# Mutational analysis of a minibinder against a Bacteroidales phage protein

The target is a phage protein from Bacteroidales.

Target sequence: MSTIIRKQVNAFNWIEVNDFSKIINRKKYDTATAELLLWEYIDTEKSEIAEWGYHKAVFLFQKKNGEFFSYMVGFDSLHIDNFLLITRHQLTPLSENETKDFVEKYGDGEDYEKIFGEVEE

Starting binder sequence: MNLNEKQEKVYEYIKEVFVAISLRDVRPKLPNVDEDAVEEFVEKPAEEMIRVYKELKKKGASKAEIRAAKAKKILEVRADAKKKFLGE

A model of the two together, with the target as the first chain:
């Protein structure tokens, strides 16, 4: 079964992200069976390749066994069939601390407390 | 071809774009296409494109001019990939 993720990255542009899986250290990481917890569009306007139209989005997933992983897609400003062209894929297993860092960077306090529980003021 | 560290990153990105668009056109009709062959195929047009990019940067070209050159090259790469891999 295909689990296609479609996200609007700005007022006029969409990405379509197909299923992606990878085996790392004999463990399977699969965006089709994991729960998407958080995603964010990252504007890369100051990099040399951003001048060429490169942008990225990051996704945080949790496997059914509780383990976390991030999935980054790079995409180009070029449209193909109403979606921007996906050019890069990077899946990275995350420790609990790396996941906390990810959510602090790309999410808000509500996202953090939903995933990890309430924190002191 | 002599590229500095930043130009090497641009060159690698250009190749990634050309591979992505070529596979997007080719793989639906040839699911078992040799991806190493596609990577080899894009090296020449990517070299051509980085040379154009270097000249545009030297002249102070706008982002729009760079994107137009990219779009033109993309059309050529798509046509050439279809010829090479699909016989079209």
């Amino acid at each position: 079964m295909s689990t296609i993720i479609r996200k609007q990255v700005n007022a006029f542009n969409w990405i379509e992200v197909n299923d992606f899986s990878k085996i790392i250290n004999r463990k399977k990481y699969d965006t089709a069976t994991a729960e998407l917890l958080l995603w964010e569009y990252i504007d890369t306007e100051k990099s040399e390749i951003a001048e060429w139209g490169y942008h990225k989005a990051v996704f945080l997933f949790q496997k059914k066994n509780g383990e976390f992983f991030s999935y980054m897609v790079g995409f180009d400003s070029l449209h193909i069939d109403n979606f921007l062209l996906i050019t890069r894929h990077q899946l990275t297993p995350l420790s609990e601390n790396e996941t906390k860092d990810f959510v602090e960077k790309y999410g808000d306090g509500e996202d953090y407390e939903k995933i990890f529980g309430e924190v002191e003021e | 071809m002599n590229l500095n560290e930043k130009q090497e990153k641009v060159y690698e990105y250009i190749k990634e774009v050309f591979v992505a668009i070529s596979l997007r056109d080719v793989r639906p009709k040839l699911p078992n296409v040799d991806e190493d062959a596609v990577e080899e195929f894009v090296e020449k047009p990517a070299e051509e494109m980085i040379r154009v990019y270097k000249e545009l940067k030297k002249k102070g070209a706008s982002k729009a001019e760079i994107r137009a050159a990219k779009a033109k090259k993309i059309l050529e790469v798509r046509a050439d990939a279809k010829k090479k891999f699909l016989g079209e």

All structures and effects described here are computed predictions that have not been verified by measurement.

## Round 1: M49V and K63D

Together, M49V and K63D are predicted to leave the binder far less able to bind the target, so the starting design remains the template, the design on which mutations are made. There, binder Met49 in helix 2 rests against target Trp52, while binder Lys63 in helix 3 only grazes target Glu51. The variant cannot be placed reliably on the target, and this round does not separate the two mutations.

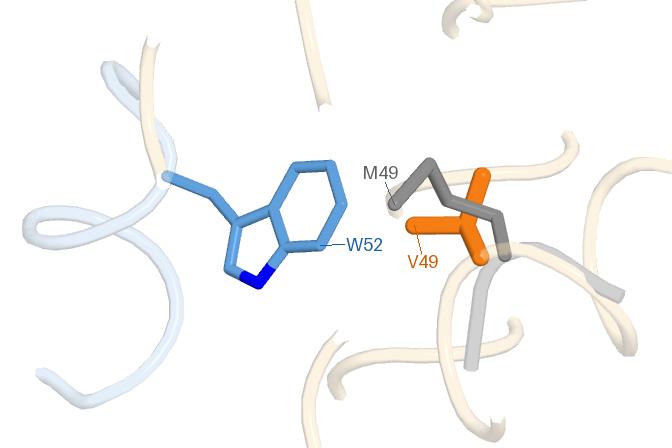
M49V laid onto the template's pose, with the old side chain in gray, the new one in orange and target Trp52 in blue. Throughout, dashed lines are the polar contacts of just the one model drawn; the text follows the consensus of the predictions, so the two can differ.

## Round 2: Y13R

The predicted effect of Y13R is that binding gets weaker, and the template is kept. Binder Tyr13, in helix 1, lies against target Ile49, Trp52 and Tyr54 and hydrogen-bonds to target Asp76. The variant's position is uncertain, but arginine, although able to donate hydrogen bonds, presumably fits these neighbours less well than an aromatic ring.

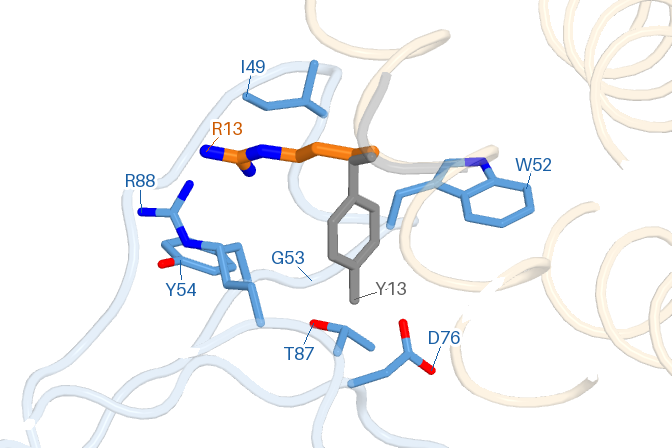
Y13R among target Ile49, Trp52, Tyr54 and Asp76.

## Round 3: A20R

In the A20R variant, predicted binding is much weaker than in the template, and the mutation is dropped. Binder Ala20, in helix 1, sits against target Leu85 and Thr87. No dependable arrangement emerges for arginine, which may be too large for a site where the helix approaches the target's strand so closely.

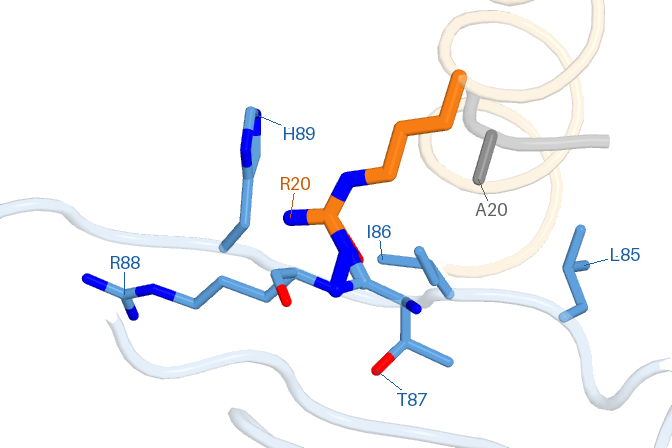
A20R beside target Leu85, Thr87 and Arg88.

## Round 4: R67E

R67E brings a large loss in computed affinity and is not retained. Binder Arg67, in helix 3, makes only marginal contact with target Glu51, and the variant's placement is unresolved, so the contacts explain little. Repulsion between the new glutamate and this acidic part of the target is one possibility.

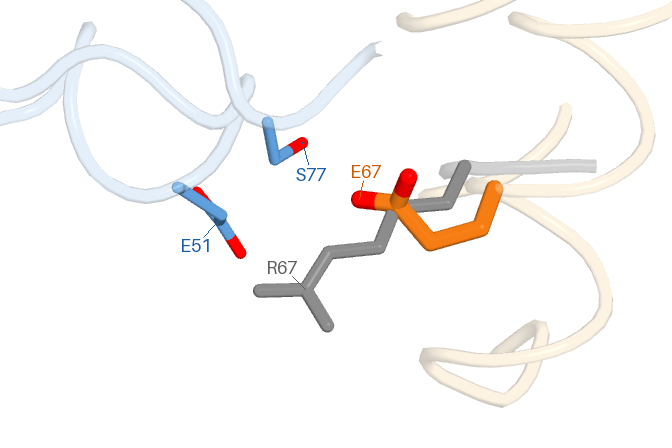
R67E laid onto the template's pose, with target Glu51 and Ser77.

## Round 5: Y13M

The complex bearing Y13M is expected to be far looser than that of the template, which stands. Methionine is hydrophobic, but it has neither the ring that binder Tyr13 sets against target Ile49, Trp52 and Tyr54 nor the hydroxyl that reaches target Asp76. Either loss could matter, since the variant has no clear bound position to inspect.

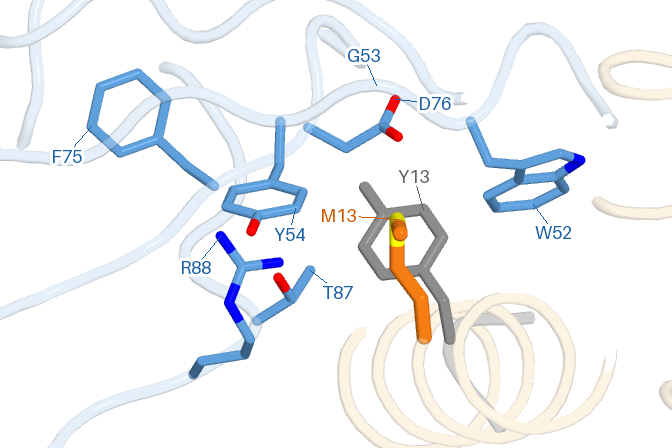
Y13M with target Trp52, Tyr54 and Asp76.

## Round 6: M49V

Taken alone, M49V is predicted to make the binder hold the target far less tightly, and it is discarded. This mutation is therefore enough to produce a loss like that of round 1, without K63D. The new geometry is uncertain, but a short, branched valine may fail to reach target Trp52 as binder Met49 does, and valine is also less suited to a helix.

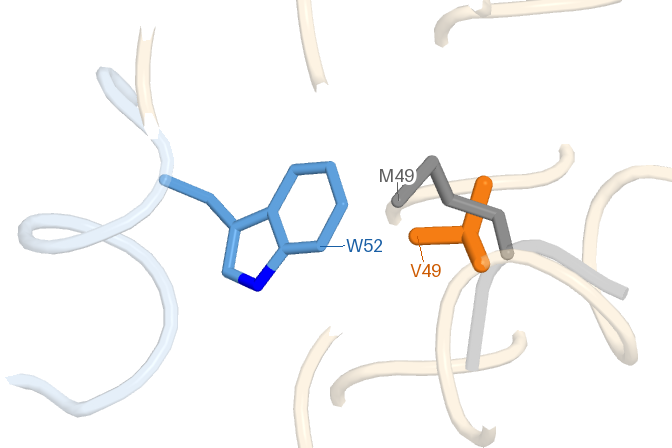
M49V laid onto the template's pose, next to target Trp52.

## Round 7: Y13L

Y13L is expected to leave the binder much less able to bind, so the template is unchanged. Leucine cannot reproduce the hydrogen bond from binder Tyr13 to target Asp76, or the flat surface presented to target Trp52 and Tyr54. Although the variant's contacts cannot be assigned, the result suggests that hydrophobicity alone is insufficient here.

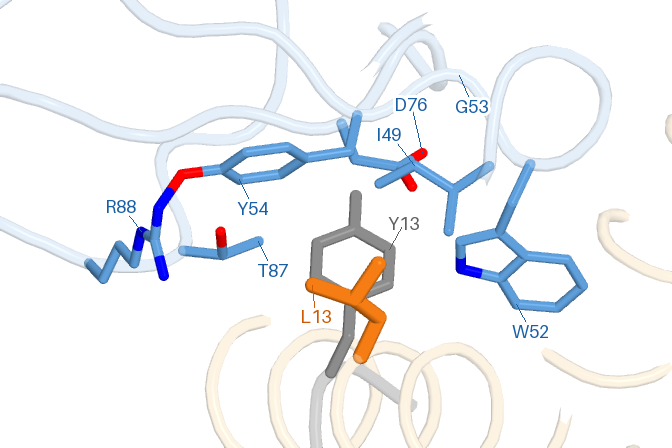
Y13L near target Ile49, Trp52, Tyr54 and Asp76.

## Round 8: I21F and R24Y

The modelled effect of I21F with R24Y is that binding weakens, and neither is kept. In helix 1, binder Ile21 meets target Ile80 and Leu85, while binder Arg24 lies along target Ile80 and forms a salt bridge with target Asp81. Phenylalanine may crowd the hydrophobic patch, and tyrosine lacks the charge for the salt bridge. The variant is not reliably positioned, and neither mutation can be singled out.

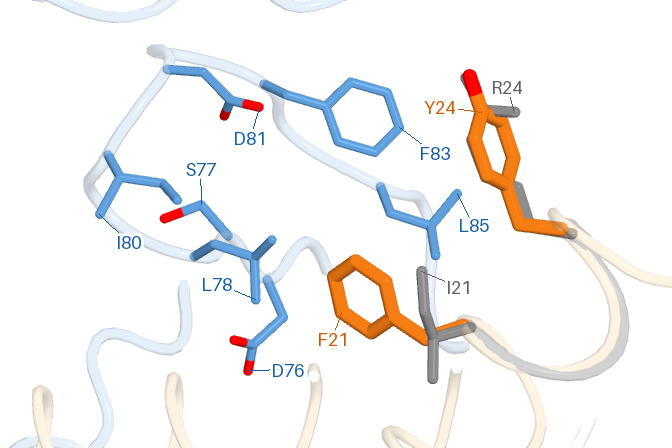
I21F and R24Y with target Ile80, Asp81 and Leu85.

## Round 9: I74L

In the I74L variant, modelled binding is stronger than in the template, and it becomes the new template. Binder Ile74, in helix 3, contacts target Leu78, whereas leucine meets target Ile80. Binder Lys70 now touches target Leu78, and binder Arg78 gains a salt bridge with target Asp81. Moving the side-chain branch seems to let helix 3 settle more favorably along this target loop.

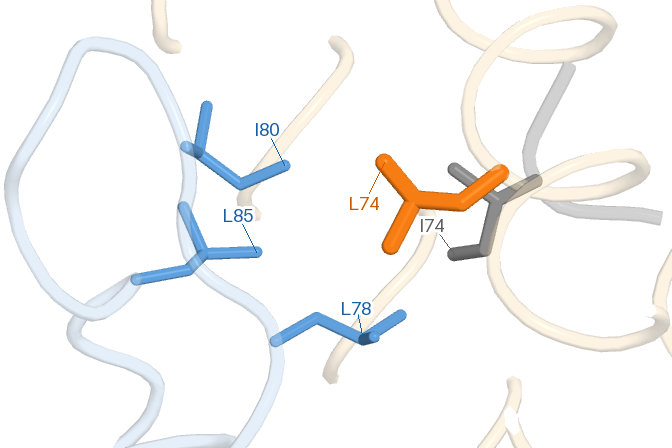
I74L with target Leu78, Ile80 and Leu85.

## Round 10: Y13W

Y13W causes a large drop in predicted affinity and is set aside. In the current template, binder Tyr13 is surrounded by target Ile49, Trp52, Tyr54 and Thr87, and still hydrogen-bonds to target Asp76. Tryptophan gives no trustworthy complex; its larger ring system may fit poorly, and its hydrogen-bond donor lies in a different place.

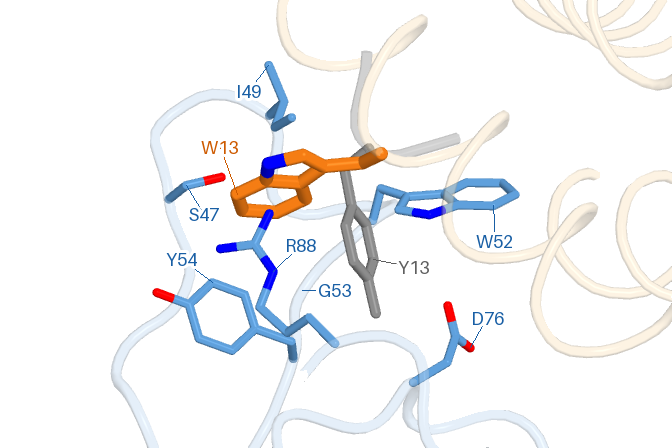
Y13W among target Ile49, Trp52, Tyr54 and Asp76.

## Round 11: Y13F

The complex formed with Y13F is computed to be much looser than with the template, so tyrosine stays. Phenylalanine preserves the ring of binder Tyr13 and removes only its hydroxyl. Even without a reliable structure for the variant, this comparison points to the hydrogen bond with target Asp76 as an important part of the interface.

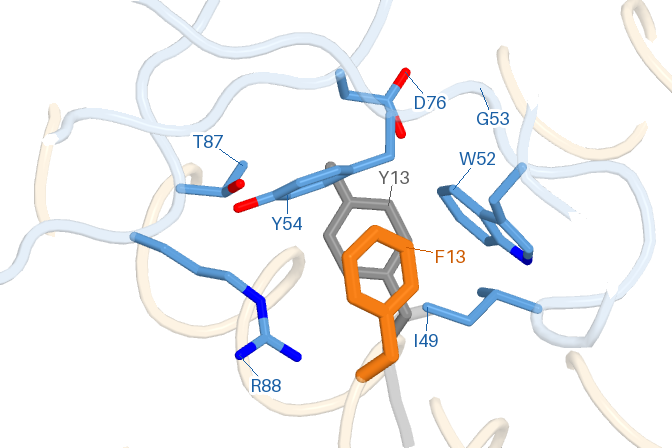
Y13F beside target Trp52, Tyr54, Asp76 and Thr87.

## Round 12: K70Q

The K70Q variant is expected to bind far less tightly than the template and is not carried forward. Binder Lys70, in helix 3, touches target Trp52 and Leu78, hydrogen-bonds to the backbone of that tryptophan and forms a salt bridge with target Asp76. Glutamine's contacts are undetermined, but a shorter, neutral side chain is unlikely to fill all these roles.

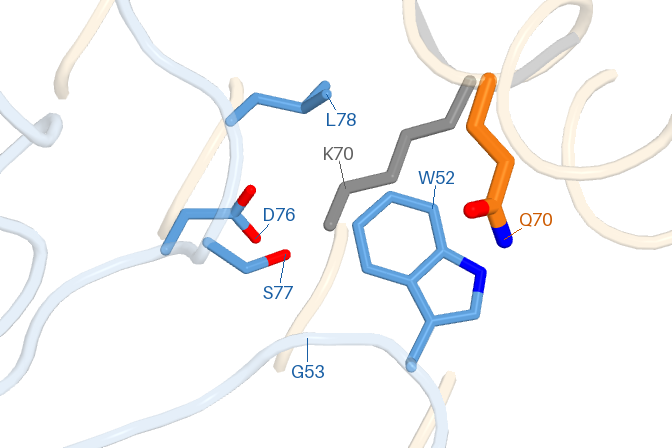
K70Q laid onto the template's pose, with target Trp52, Asp76 and Leu78.

## Round 13: K9E and R67K

K9E and R67K together are predicted to leave the binder better able to bind, and both enter the template. In helix 1, binder Lys9 only skims target Glu48 and Ile49, whereas Glu9 rests against the isoleucine. In helix 3, binder Arg67 hardly reaches target Ser77 and Leu78, whereas Lys67 lies against the leucine. Closer packing at either site could account for the gain.

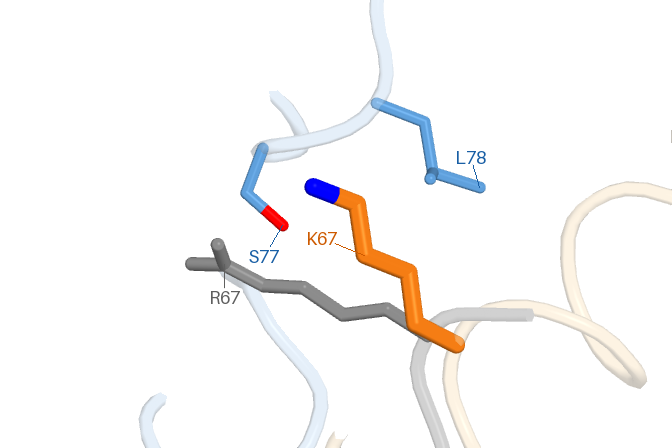
R67K with target Ser77 and Leu78.

## Round 14: E16R and K70E

The effect of E16R with K70E is that predicted binding gets much weaker, and the template is retained. Binder Glu16, in helix 1, forms a salt bridge with target Arg88, while binder Lys70 contacts target Trp52 and Leu78 and donates a hydrogen bond to the tryptophan's backbone. Reversing the charges would be expected to break both polar interactions. The variant finds no convincing position, and each mutation's share is unknown.

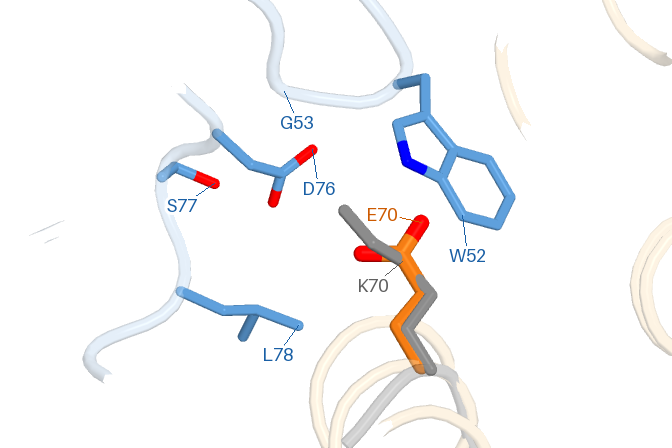
K70E laid onto the template's pose, near target Trp52, Asp76 and Leu78.

## Round 15: A71D

In the A71D variant, the association is predicted to be stronger than in the template, which it replaces. Binder Ala71, in helix 3, only brushes target Leu78; aspartate makes fuller contact, although it approaches the like charge of target Asp76.

Elsewhere, binder Glu16 and Val17 gain packing against target Arg88 and Asp76, respectively, and binder Tyr53 gains a hydrogen bond to target Glu48. Binder Tyr13 loses its packing and hydrogen bond with target Thr87, and binder Ala20 loses contact with target Leu85. The benefit may come from this wider adjustment, which apparently outweighs any repulsion.

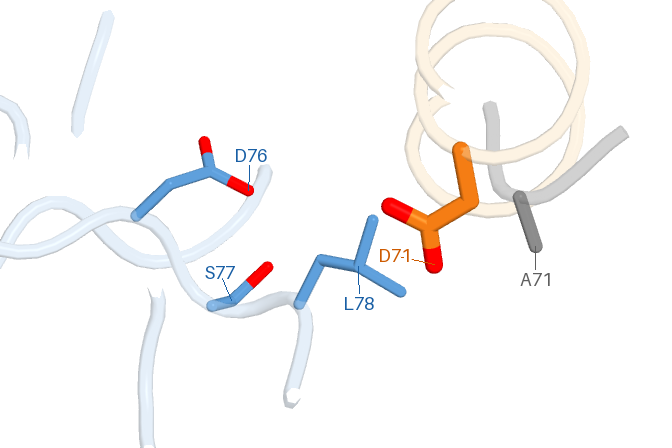
A71D beside target Asp76, Ser77 and Leu78.

## Round 16: K6N

K6N makes no real difference to computed affinity, and the template keeps its lysine. Binder residue 6, early in helix 1, touches target Glu48 as either lysine or asparagine. This contact therefore seems not to depend on a positive charge.

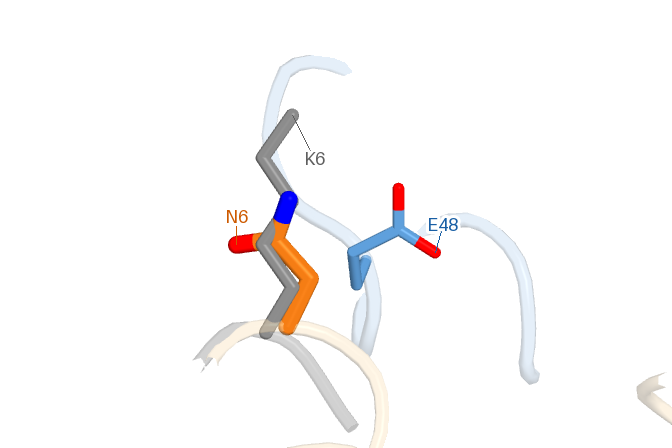
K6N next to target Glu48.

## Round 17: A20V

The complex bearing A20V is predicted to be far looser than that of the template, and alanine remains. Binder Ala20 contacts target Thr87; valine keeps that contact and adds target Leu85, so lost packing does not explain the result. Considered with A20R, it suggests that there is little room here, and that added bulk may disturb the seating of helix 1.

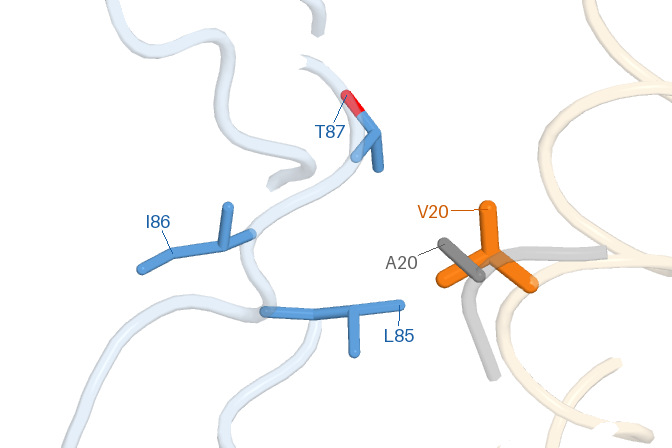
A20V with target Leu85, Ile86 and Thr87.

## Round 18: R24M and Y53F

The variant carrying R24M and Y53F is expected to bind much less tightly than the template, and both mutations are dropped. Binder Met24 still touches target Ile80, but loses arginine's hydrogen bond to that residue's backbone and its salt bridge with target Asp81. In helix 2, binder Phe53 stays against target Trp52 but cannot hydrogen-bond to target Glu48.

Binder Ala20 also regains target Leu85, while binder Leu75 loses target Leu78. The missing polar interactions are a plausible cause, although neither mutation is tested alone.

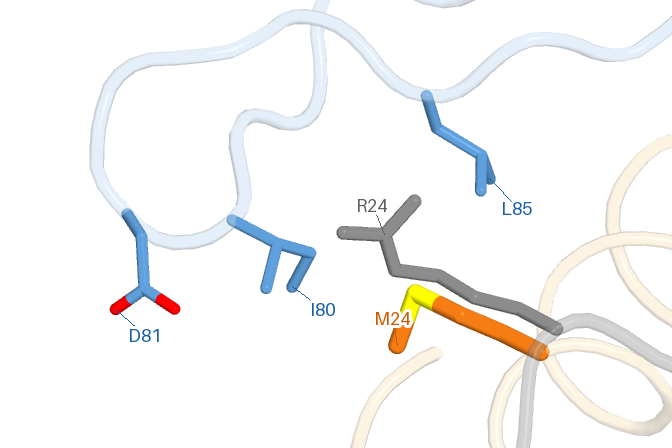
R24M with target Ile80, Asp81 and Leu85.

## Round 19: E9M

E9M is predicted to leave the binder less able to bind, and it is not adopted. Binder Glu9 lies against target Ile49, which methionine scarcely reaches despite being more hydrophobic. Binder Leu75 also loses contact with target Leu78, so reduced packing at both sites may underlie the decline.

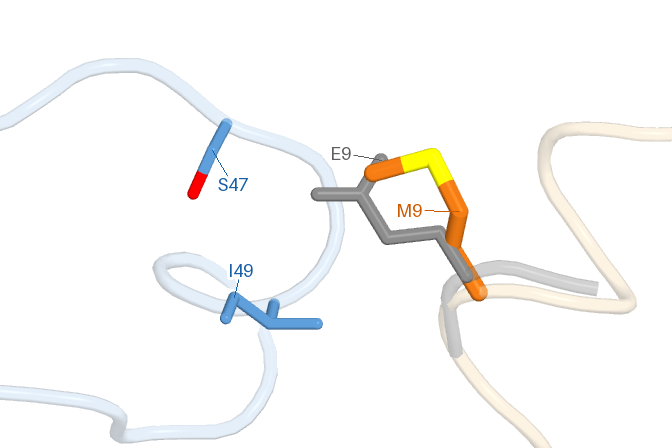
E9M near target Ser47 and Ile49.

## The final design and what the predictions favor

The best design is the template established in round 15. It carries K9E, R67K, A71D and I74L, and is predicted to bind far better than the starting design, with a confidently modelled interface.

Final binder sequence: MNLNEKQEEVYEYIKEVFVAISLRDVRPKLPNVDEDAVEEFVEKPAEEMIRVYKELKKKGASKAEIKAAKDKKLLEVRADAKKKFLGE

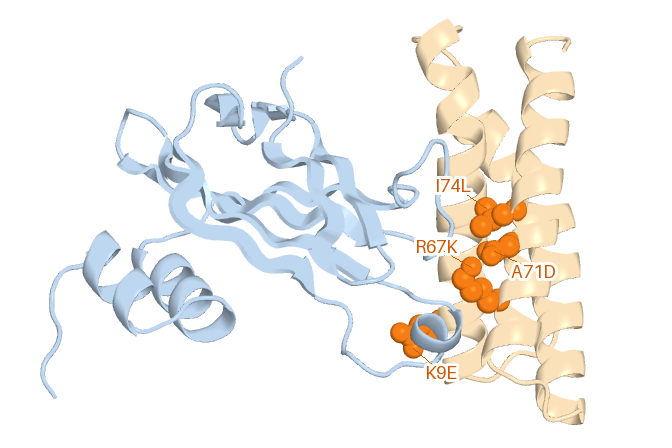
The final complex, with the target in pale blue, the binder in pale orange and the side chains changed by K9E, R67K, A71D and I74L as orange spheres.

The predictions favor a binder that covers two hydrophobic regions. Binder Val10, Tyr13, Ile14, Tyr53 and Lys70 gather around target Trp52, while binder Ile21, Arg24, Asp71, Leu74, Leu75 and Arg78 cover the loop bearing target Leu78 and Ile80. On the binder, leucine is preferred to isoleucine at 74 and aspartate to alanine at 71, and Glu9 and Lys67 are favored as a pair.

Polar groups appear to secure this packing. Binder position 13 favors tyrosine over every alternative tried, and position 70 favors lysine, both engaging target Asp76. Binder Glu16, Arg24 and Tyr53 pair with target Arg88, Asp81 and Glu48, respectively, although support for keeping them, as for binder Ile21, comes only from double mutations.

On the binder, the predictions disfavor enlarging Ala20, replacing Met49 with valine, and placing glutamate at 67 or methionine at 9. More generally, they discourage trading a hydrogen-bonding or salt-bridging side chain for a purely hydrophobic one, even of similar shape.